Client: The target is a CopG-family ribbon-helix-helix protein from Nitrososphaera, or possibly one domain of it: MSENDNVSITFRVDSRRVDQLRIIAAEQGMSLNLLVSHILSSYLEWESIAPKAGLAIVQKEVIKAFVNQMGDDELKKTAIKAADSFLETLLLMTGKKDVDSVLFVLRSKFKRSGFTIRSFEETDGRKILVQHDMGNKVSIFFKMYVERLINNAGSPVKIDTTDKSLIIEIPN
The starting design is a 67-residue minibinder: DDDDEVIDVDFKEEGDDVVITVSLSGPSPGNLEELLQRAAKYLFDLLDDDYDDDDVSFVITVDPRRR
Where do they meet?

Consultant: The binder's second and third strands pair with the target strand running from D5 to D14. Its first strand and its helix cover hydrophobic target residues, including V7, I9, F11, V36 and L40. All structures and binding effects here are model predictions, and experiments might show otherwise.

Client: What happens with I to V at position 7, E to Q at position 13 and E to D at position 14?

Consultant: Computed binding holds level, so the starting design remains the parent. On the binder's first strand, V7 still touches target L40 and S41, and D14 preserves the salt bridge to target R12. Q13 gives up the bridge to target R22 at no evident net cost.

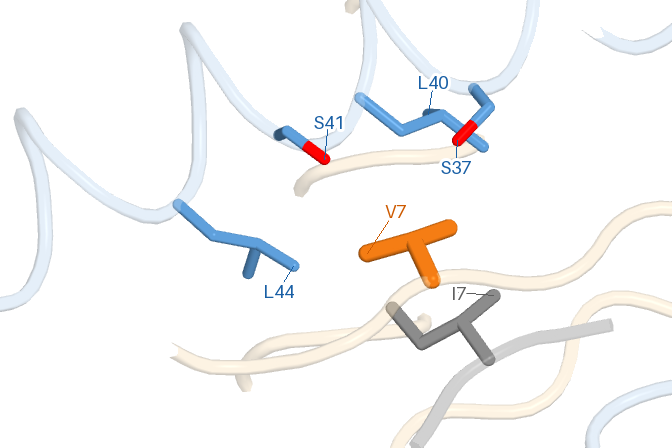
I to V at position 7 beside target S37, L40, S41 and L44, with the old side chain gray, the new one orange and target residues blue. Dashes in these pictures mark polar contacts in a single prediction; some don't hold up in repeat predictions, and the text doesn't count them.

Client: How about L to W at position 24, Q to F at position 37 and A to I at position 39?

Consultant: This mutant is inferior by the score and has no reliable predicted placement. In the parent, strand residue L24 pairs with target V7, while helix residue Q37 touches target I9. All three replacements add bulk, so crowding is plausible.

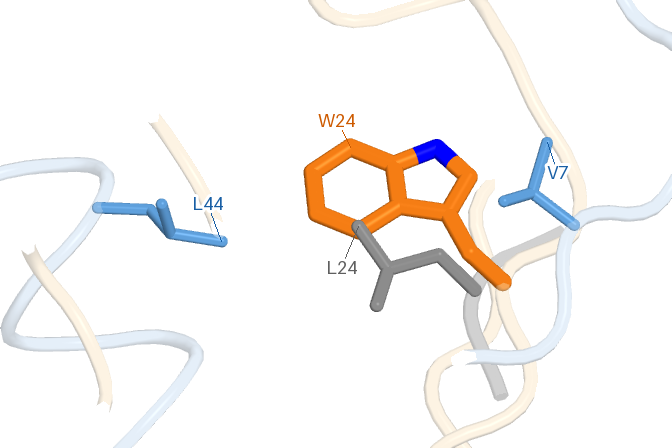
L to W at position 24, with target V7 and L44.

Client: And T to F at position 21, L to Y at position 36 and Y to L at position 42?

Consultant: Computed binding goes down, and the pose is uncertain. Phenylalanine cannot make T21's hydrogen bond to target T10, tyrosine adds bulk against target V7 and I9, and leucine removes the ring lying on target I39 and Y43. Any of these could matter.

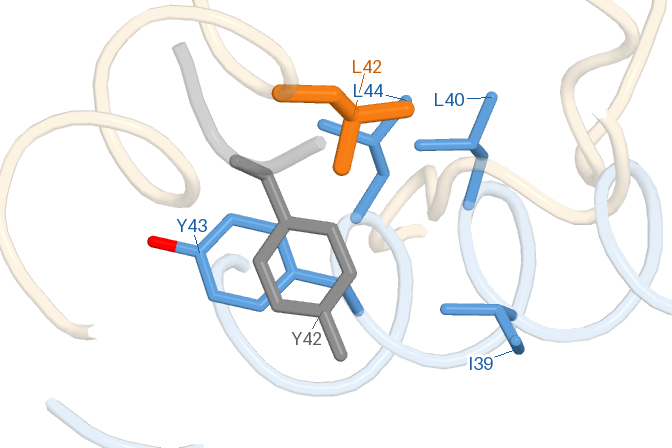
Y to L at position 42, overlaid on the parent's pose near target I39, L40, Y43 and L44.

Client: What about L to A at position 36 with R to Q at position 65?

Consultant: Computed binding goes up sharply, and this mutant becomes the parent. Helix residue A36 still touches target V7 and I9, but the binder shifts: its V9 backbone switches from target N33 to S37, while its D10 and F11 gain hydrogen bonds to N33. A smaller side chain may let the helix settle better. Loop position 65 has no lasting contact before or after, although its contribution cannot be separated.

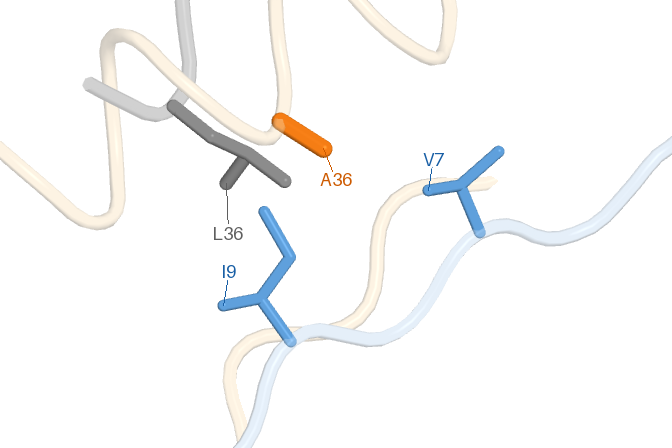
L to A at position 36 beside target V7 and I9, with the old binder overlaid on the new pose.

Client: What do D to P at position 1, S to L at position 23 and E to F at position 33 do?

Consultant: The mutant is far inferior by the score. Strand residue L23 touches target N6 but loses serine's hydrogen bond to target S8, and helix position 33 leaves target V7. Position 1 stays clear of the interface. The pose also moves, pulling binder I7 off target L40 and S41, so the damage may be widespread.

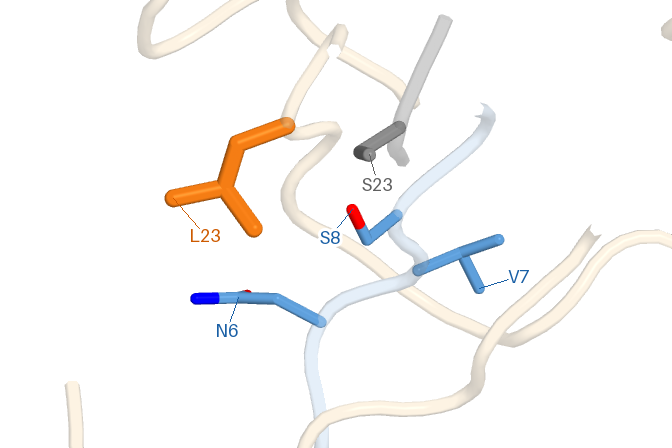
S to L at position 23, with target N6, V7 and S8.

Client: Suppose we take L to P at position 24, A to M at position 40 and V to I at position 56?

Consultant: Computed binding goes down steeply. Proline lacks a backbone NH, and position 24 loses its strand pairing with target V7. Binder M40 touches target F11 and L40 where alanine touched I9, and loop residue I56 only grazes the target. Broken pairing is a likely cause, though the whole pose shifts.

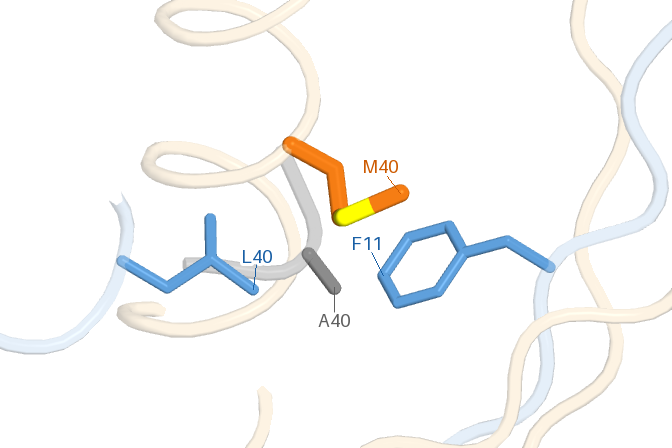
A to M at position 40 near target F11 and L40, with the old binder overlaid on the new pose.

Client: How does L to P at position 43 fare with I to L at position 60?

Consultant: It is much inferior by the score, with no dependable pose. The parent's L43 lies against target F11, V36 and L40, whereas strand residue I60 has no lasting contact. Proline would shrink that hydrophobic contact and could distort the helix, making it the likelier cause.

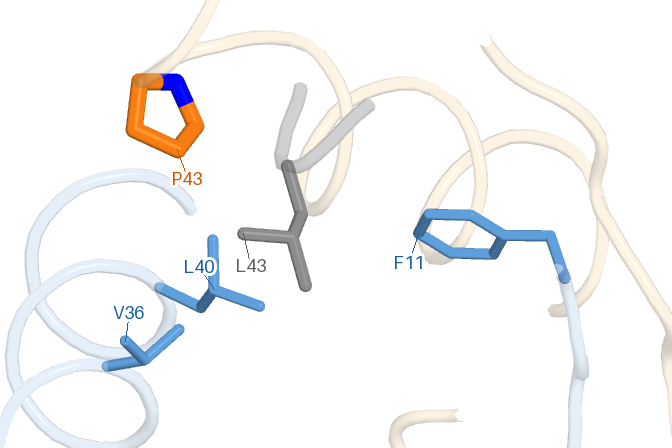
L to P at position 43, overlaid on the parent's pose beside target F11, V36 and L40.

Client: And R to E at position 67 alone?

Consultant: Computed binding is essentially unchanged, so the parent stays. Neither version of this terminal residue holds on to the target, which probably explains why reversing its charge matters so little. A salt bridge appears between binder D49 and target R107, without a clear benefit.

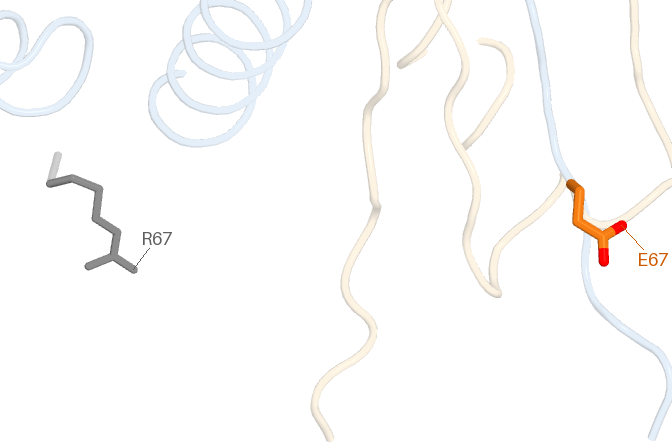
R to E at position 67, with the old binder overlaid on the new pose and no target residue close enough to draw.

Client: What does L to E at position 32 do?

Consultant: It sends computed binding far down and leaves the placement unresolved. In the parent, this helix leucine rests on target D5 and V7. Glutamate would put a negative charge beside an aspartate and a hydrophobic valine, suiting neither.

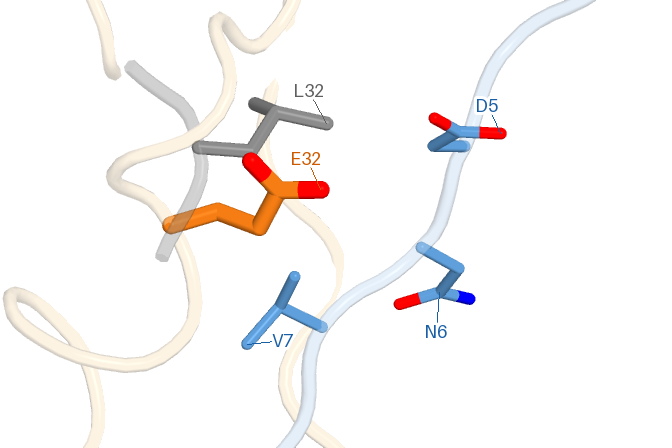
L to E at position 32, overlaid on the parent's pose near target D5, N6 and V7.

Client: What about V to Q at position 9 and R to Y at position 67?

Consultant: By the score, this mutant is greatly inferior, and no trustworthy pose emerges. The parent's V9 nestles against target V36, with its backbone bonded to target S37. Since position 67 tolerates glutamate and lacks steady contacts, I suspect the longer, polar glutamine.

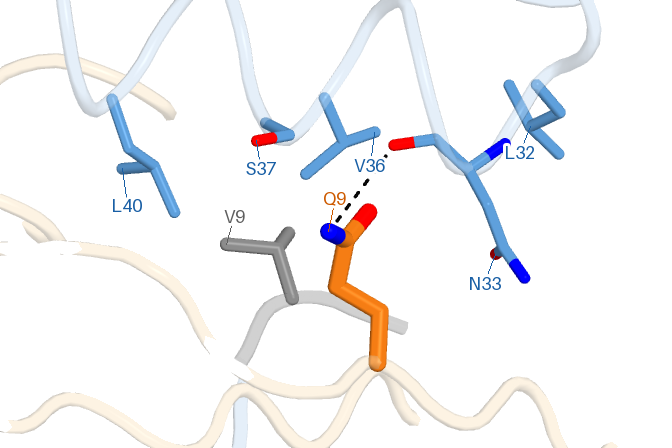
V to Q at position 9, with target L32, N33, V36, S37 and L40.

Client: And L to N at position 47?

Consultant: Computed binding goes down heavily, with no convincing placement. This leucine, in the loop after the binder's helix, touches target V13 and V18. Asparagine's polar amide is probably a poor substitute against those hydrocarbon side chains.

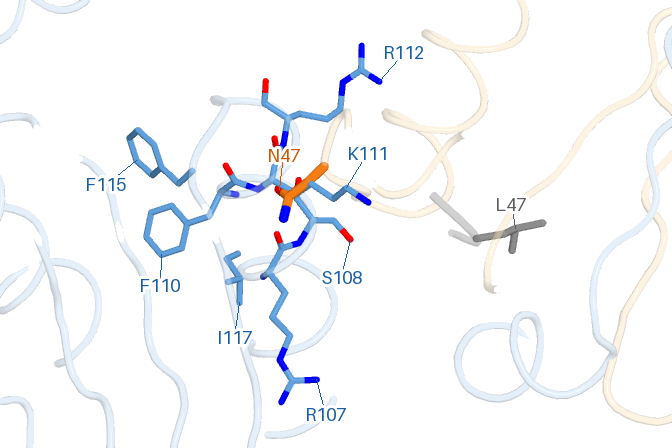
L to N at position 47, overlaid on the parent's pose, with target residues including R107, S108, K111 and R112.

Client: How about Q to L at position 37?

Consultant: That mutant is superior by the score and takes over as the parent. Both helix side chains touch target I9, but leucine offers it a wholly hydrophobic partner, which may explain the gain. Elsewhere, binder F44 reaches target V13, and binder D48 exchanges its salt bridge with target R17 for backbone hydrogen bonds.

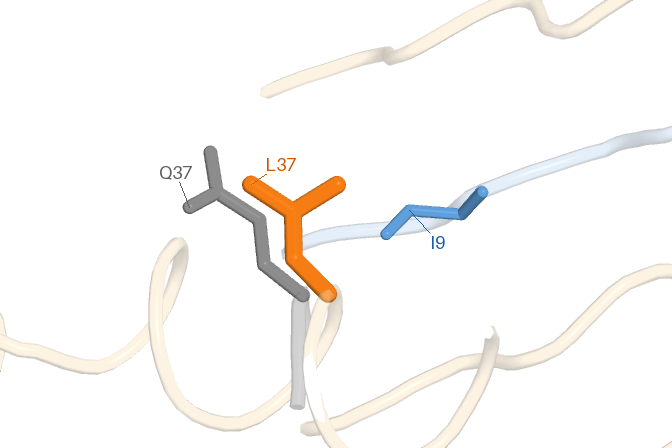
Q to L at position 37, beside target I9.

Client: What comes of D to S at position 63?

Consultant: Computed binding stays about the same, and the replacement is not carried forward. This third-strand position pairs with target N6 through its backbone, which serine does just as aspartate does. New contacts between binder Q65 and target N4 bring no clear advantage.

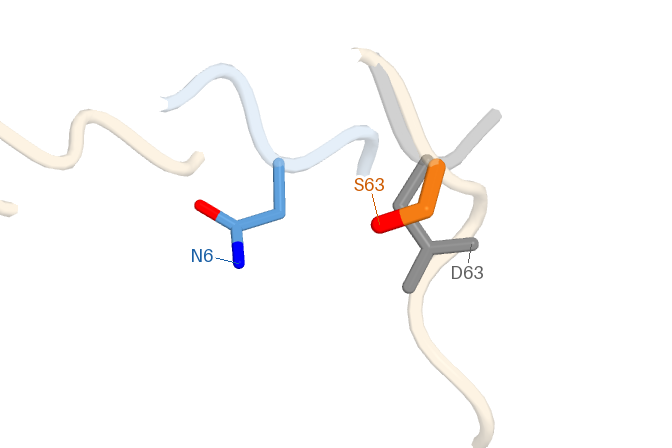
D to S at position 63 beside target N6, with the old binder overlaid on the new pose.

Client: And I to A at position 20, S to V at position 25 and V to T at position 59?

Consultant: A large drop in computed binding follows, and the pose cannot be trusted. All three are strand positions: in the parent, I20 pairs with and leans on target F11, S25 touches target N6, and V59 pairs with target T10. Alanine might leave a cavity beside F11, but its effect is not isolated.

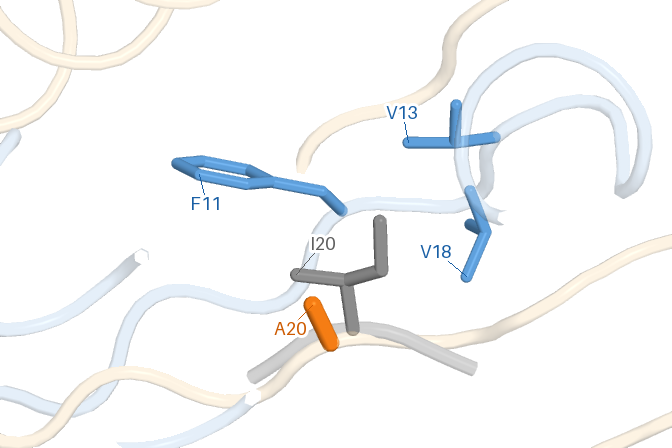
I to A at position 20, with target F11, V13 and V18.

Client: What about E to D at position 13?

Consultant: The score barely distinguishes it from the parent, which stays. The shorter acid keeps the salt bridge to target R22 but loses a hydrogen bond to target S15, which the backbone of binder D16 picks up. Together with the earlier glutamine mutant, this suggests a tolerant position.

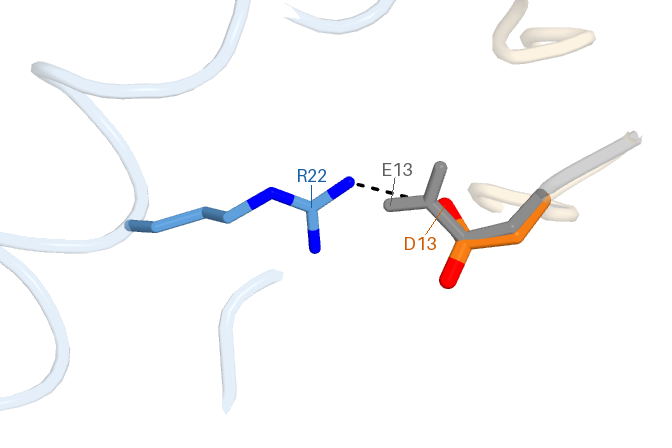
E to D at position 13 beside target R22, with the old binder overlaid on the new pose.

Client: What happens with F to K at position 11, E to I at position 33 and L to F at position 37?

Consultant: The result is far inferior by the score, without a credible pose. The parent's F11 fills a largely hydrophobic patch of target V18, L32, N33 and V36, where lysine's charge would probably be unwelcome. The helix replacements may also disturb the fit against target V7 and I9.

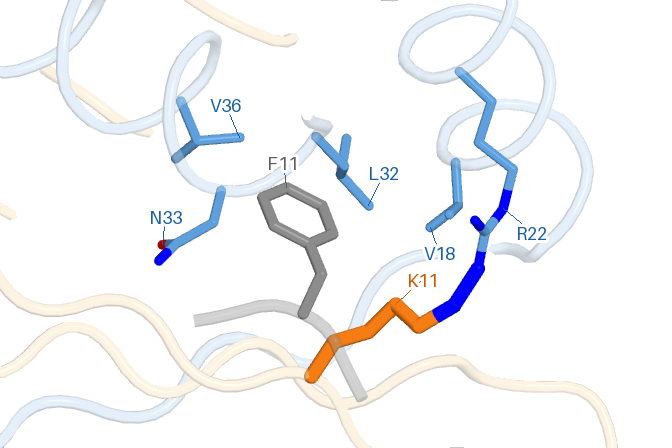
F to K at position 11, with target V18, R22, L32, N33 and V36.

Client: How about R to D at position 38, V to S at position 62 and D to S at position 63?

Consultant: Computed binding goes up, making this the new parent. On the helix, R38 bridges to target E47, whereas D38 forms a salt bridge with target R112 and a hydrogen bond with target Y43. Binder S62 has less contact with target V7 than valine does, and S63 keeps its backbone pairing. Since S63 alone changes little, D38 is a plausible source of the gain, though S62 may contribute.

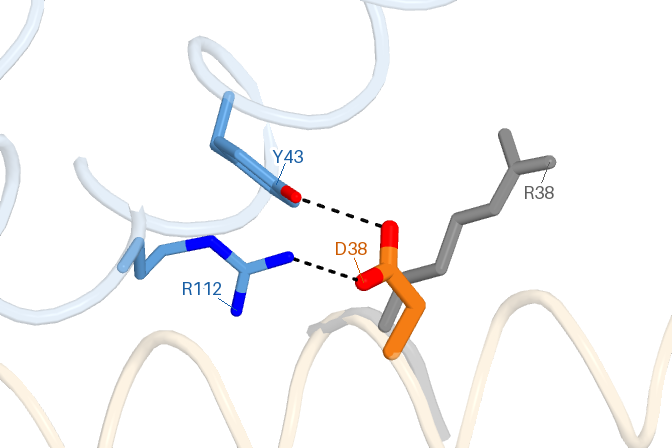
R to D at position 38 near target Y43 and R112, with the old binder overlaid on the new pose.

Client: And S to A at position 23, L to N at position 32 and Y to R at position 51?

Consultant: The mutant is inferior by the score. Binder A23 cannot hydrogen-bond to target S8 as serine does. Binder N32 bonds to the backbone of target D5 but gives up leucine's packing on target V7. In the loop, R51 loses tyrosine's contacts with target D14, R16 and R17, perhaps repelled by those arginines. Each loss could contribute.

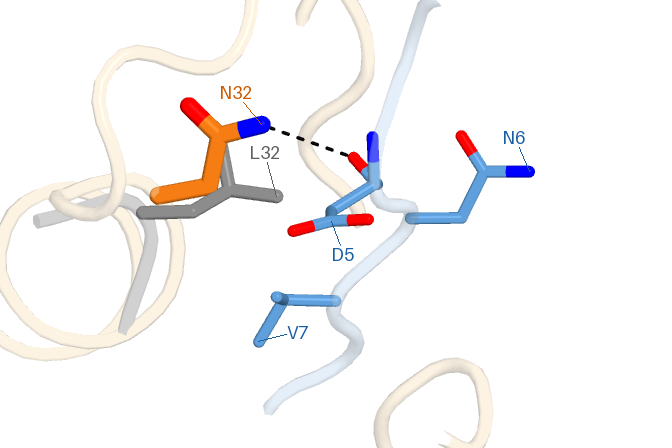
L to N at position 32, with target D5, N6 and V7.

Client: Which design comes out best overall?

Consultant: The current parent, with A36, L37, D38, S62, S63 and Q65. It has a confidently predicted interface and is far superior to the start by the score: DDDDEVIDVDFKEEGDDVVITVSLSGPSPGNLEELALDAAKYLFDLLDDDYDDDDVSFVITSSPQRR

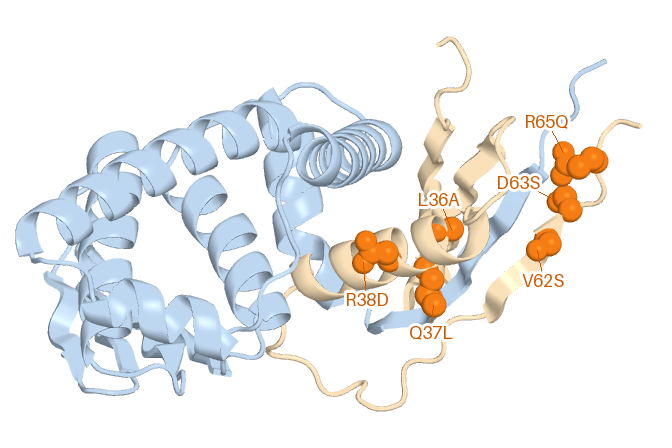
The final complex, with the target pale blue, the binder pale orange and side chains that differ from the start shown as orange spheres.

Client: So what does this target want from a binder?

Consultant: The predictions favor backbone pairing along its exposed strand, through binder positions 18 to 26 and 59 to 63, with hydrophobic cover around it. Single replacements give the clearest evidence, supporting leucine at binder positions 32, 37 and 47, against target V7, I9 and V13 respectively.

Combined replacements suggest keeping binder V9, F11, I20 and L43 hydrophobic, a small side chain at position 36, and hydroxyl groups at 21 and 23 for target T10 and S8. They also suggest an acid at position 38, facing target Y43 and R112. Binder positions 13, 63 and 67 look more forgiving.

The predictions argue against polar or charged side chains on the hydrophobic patches and, less conclusively, against proline in the paired strand or helix and aromatic bulk at binder positions 24, 36 and 37.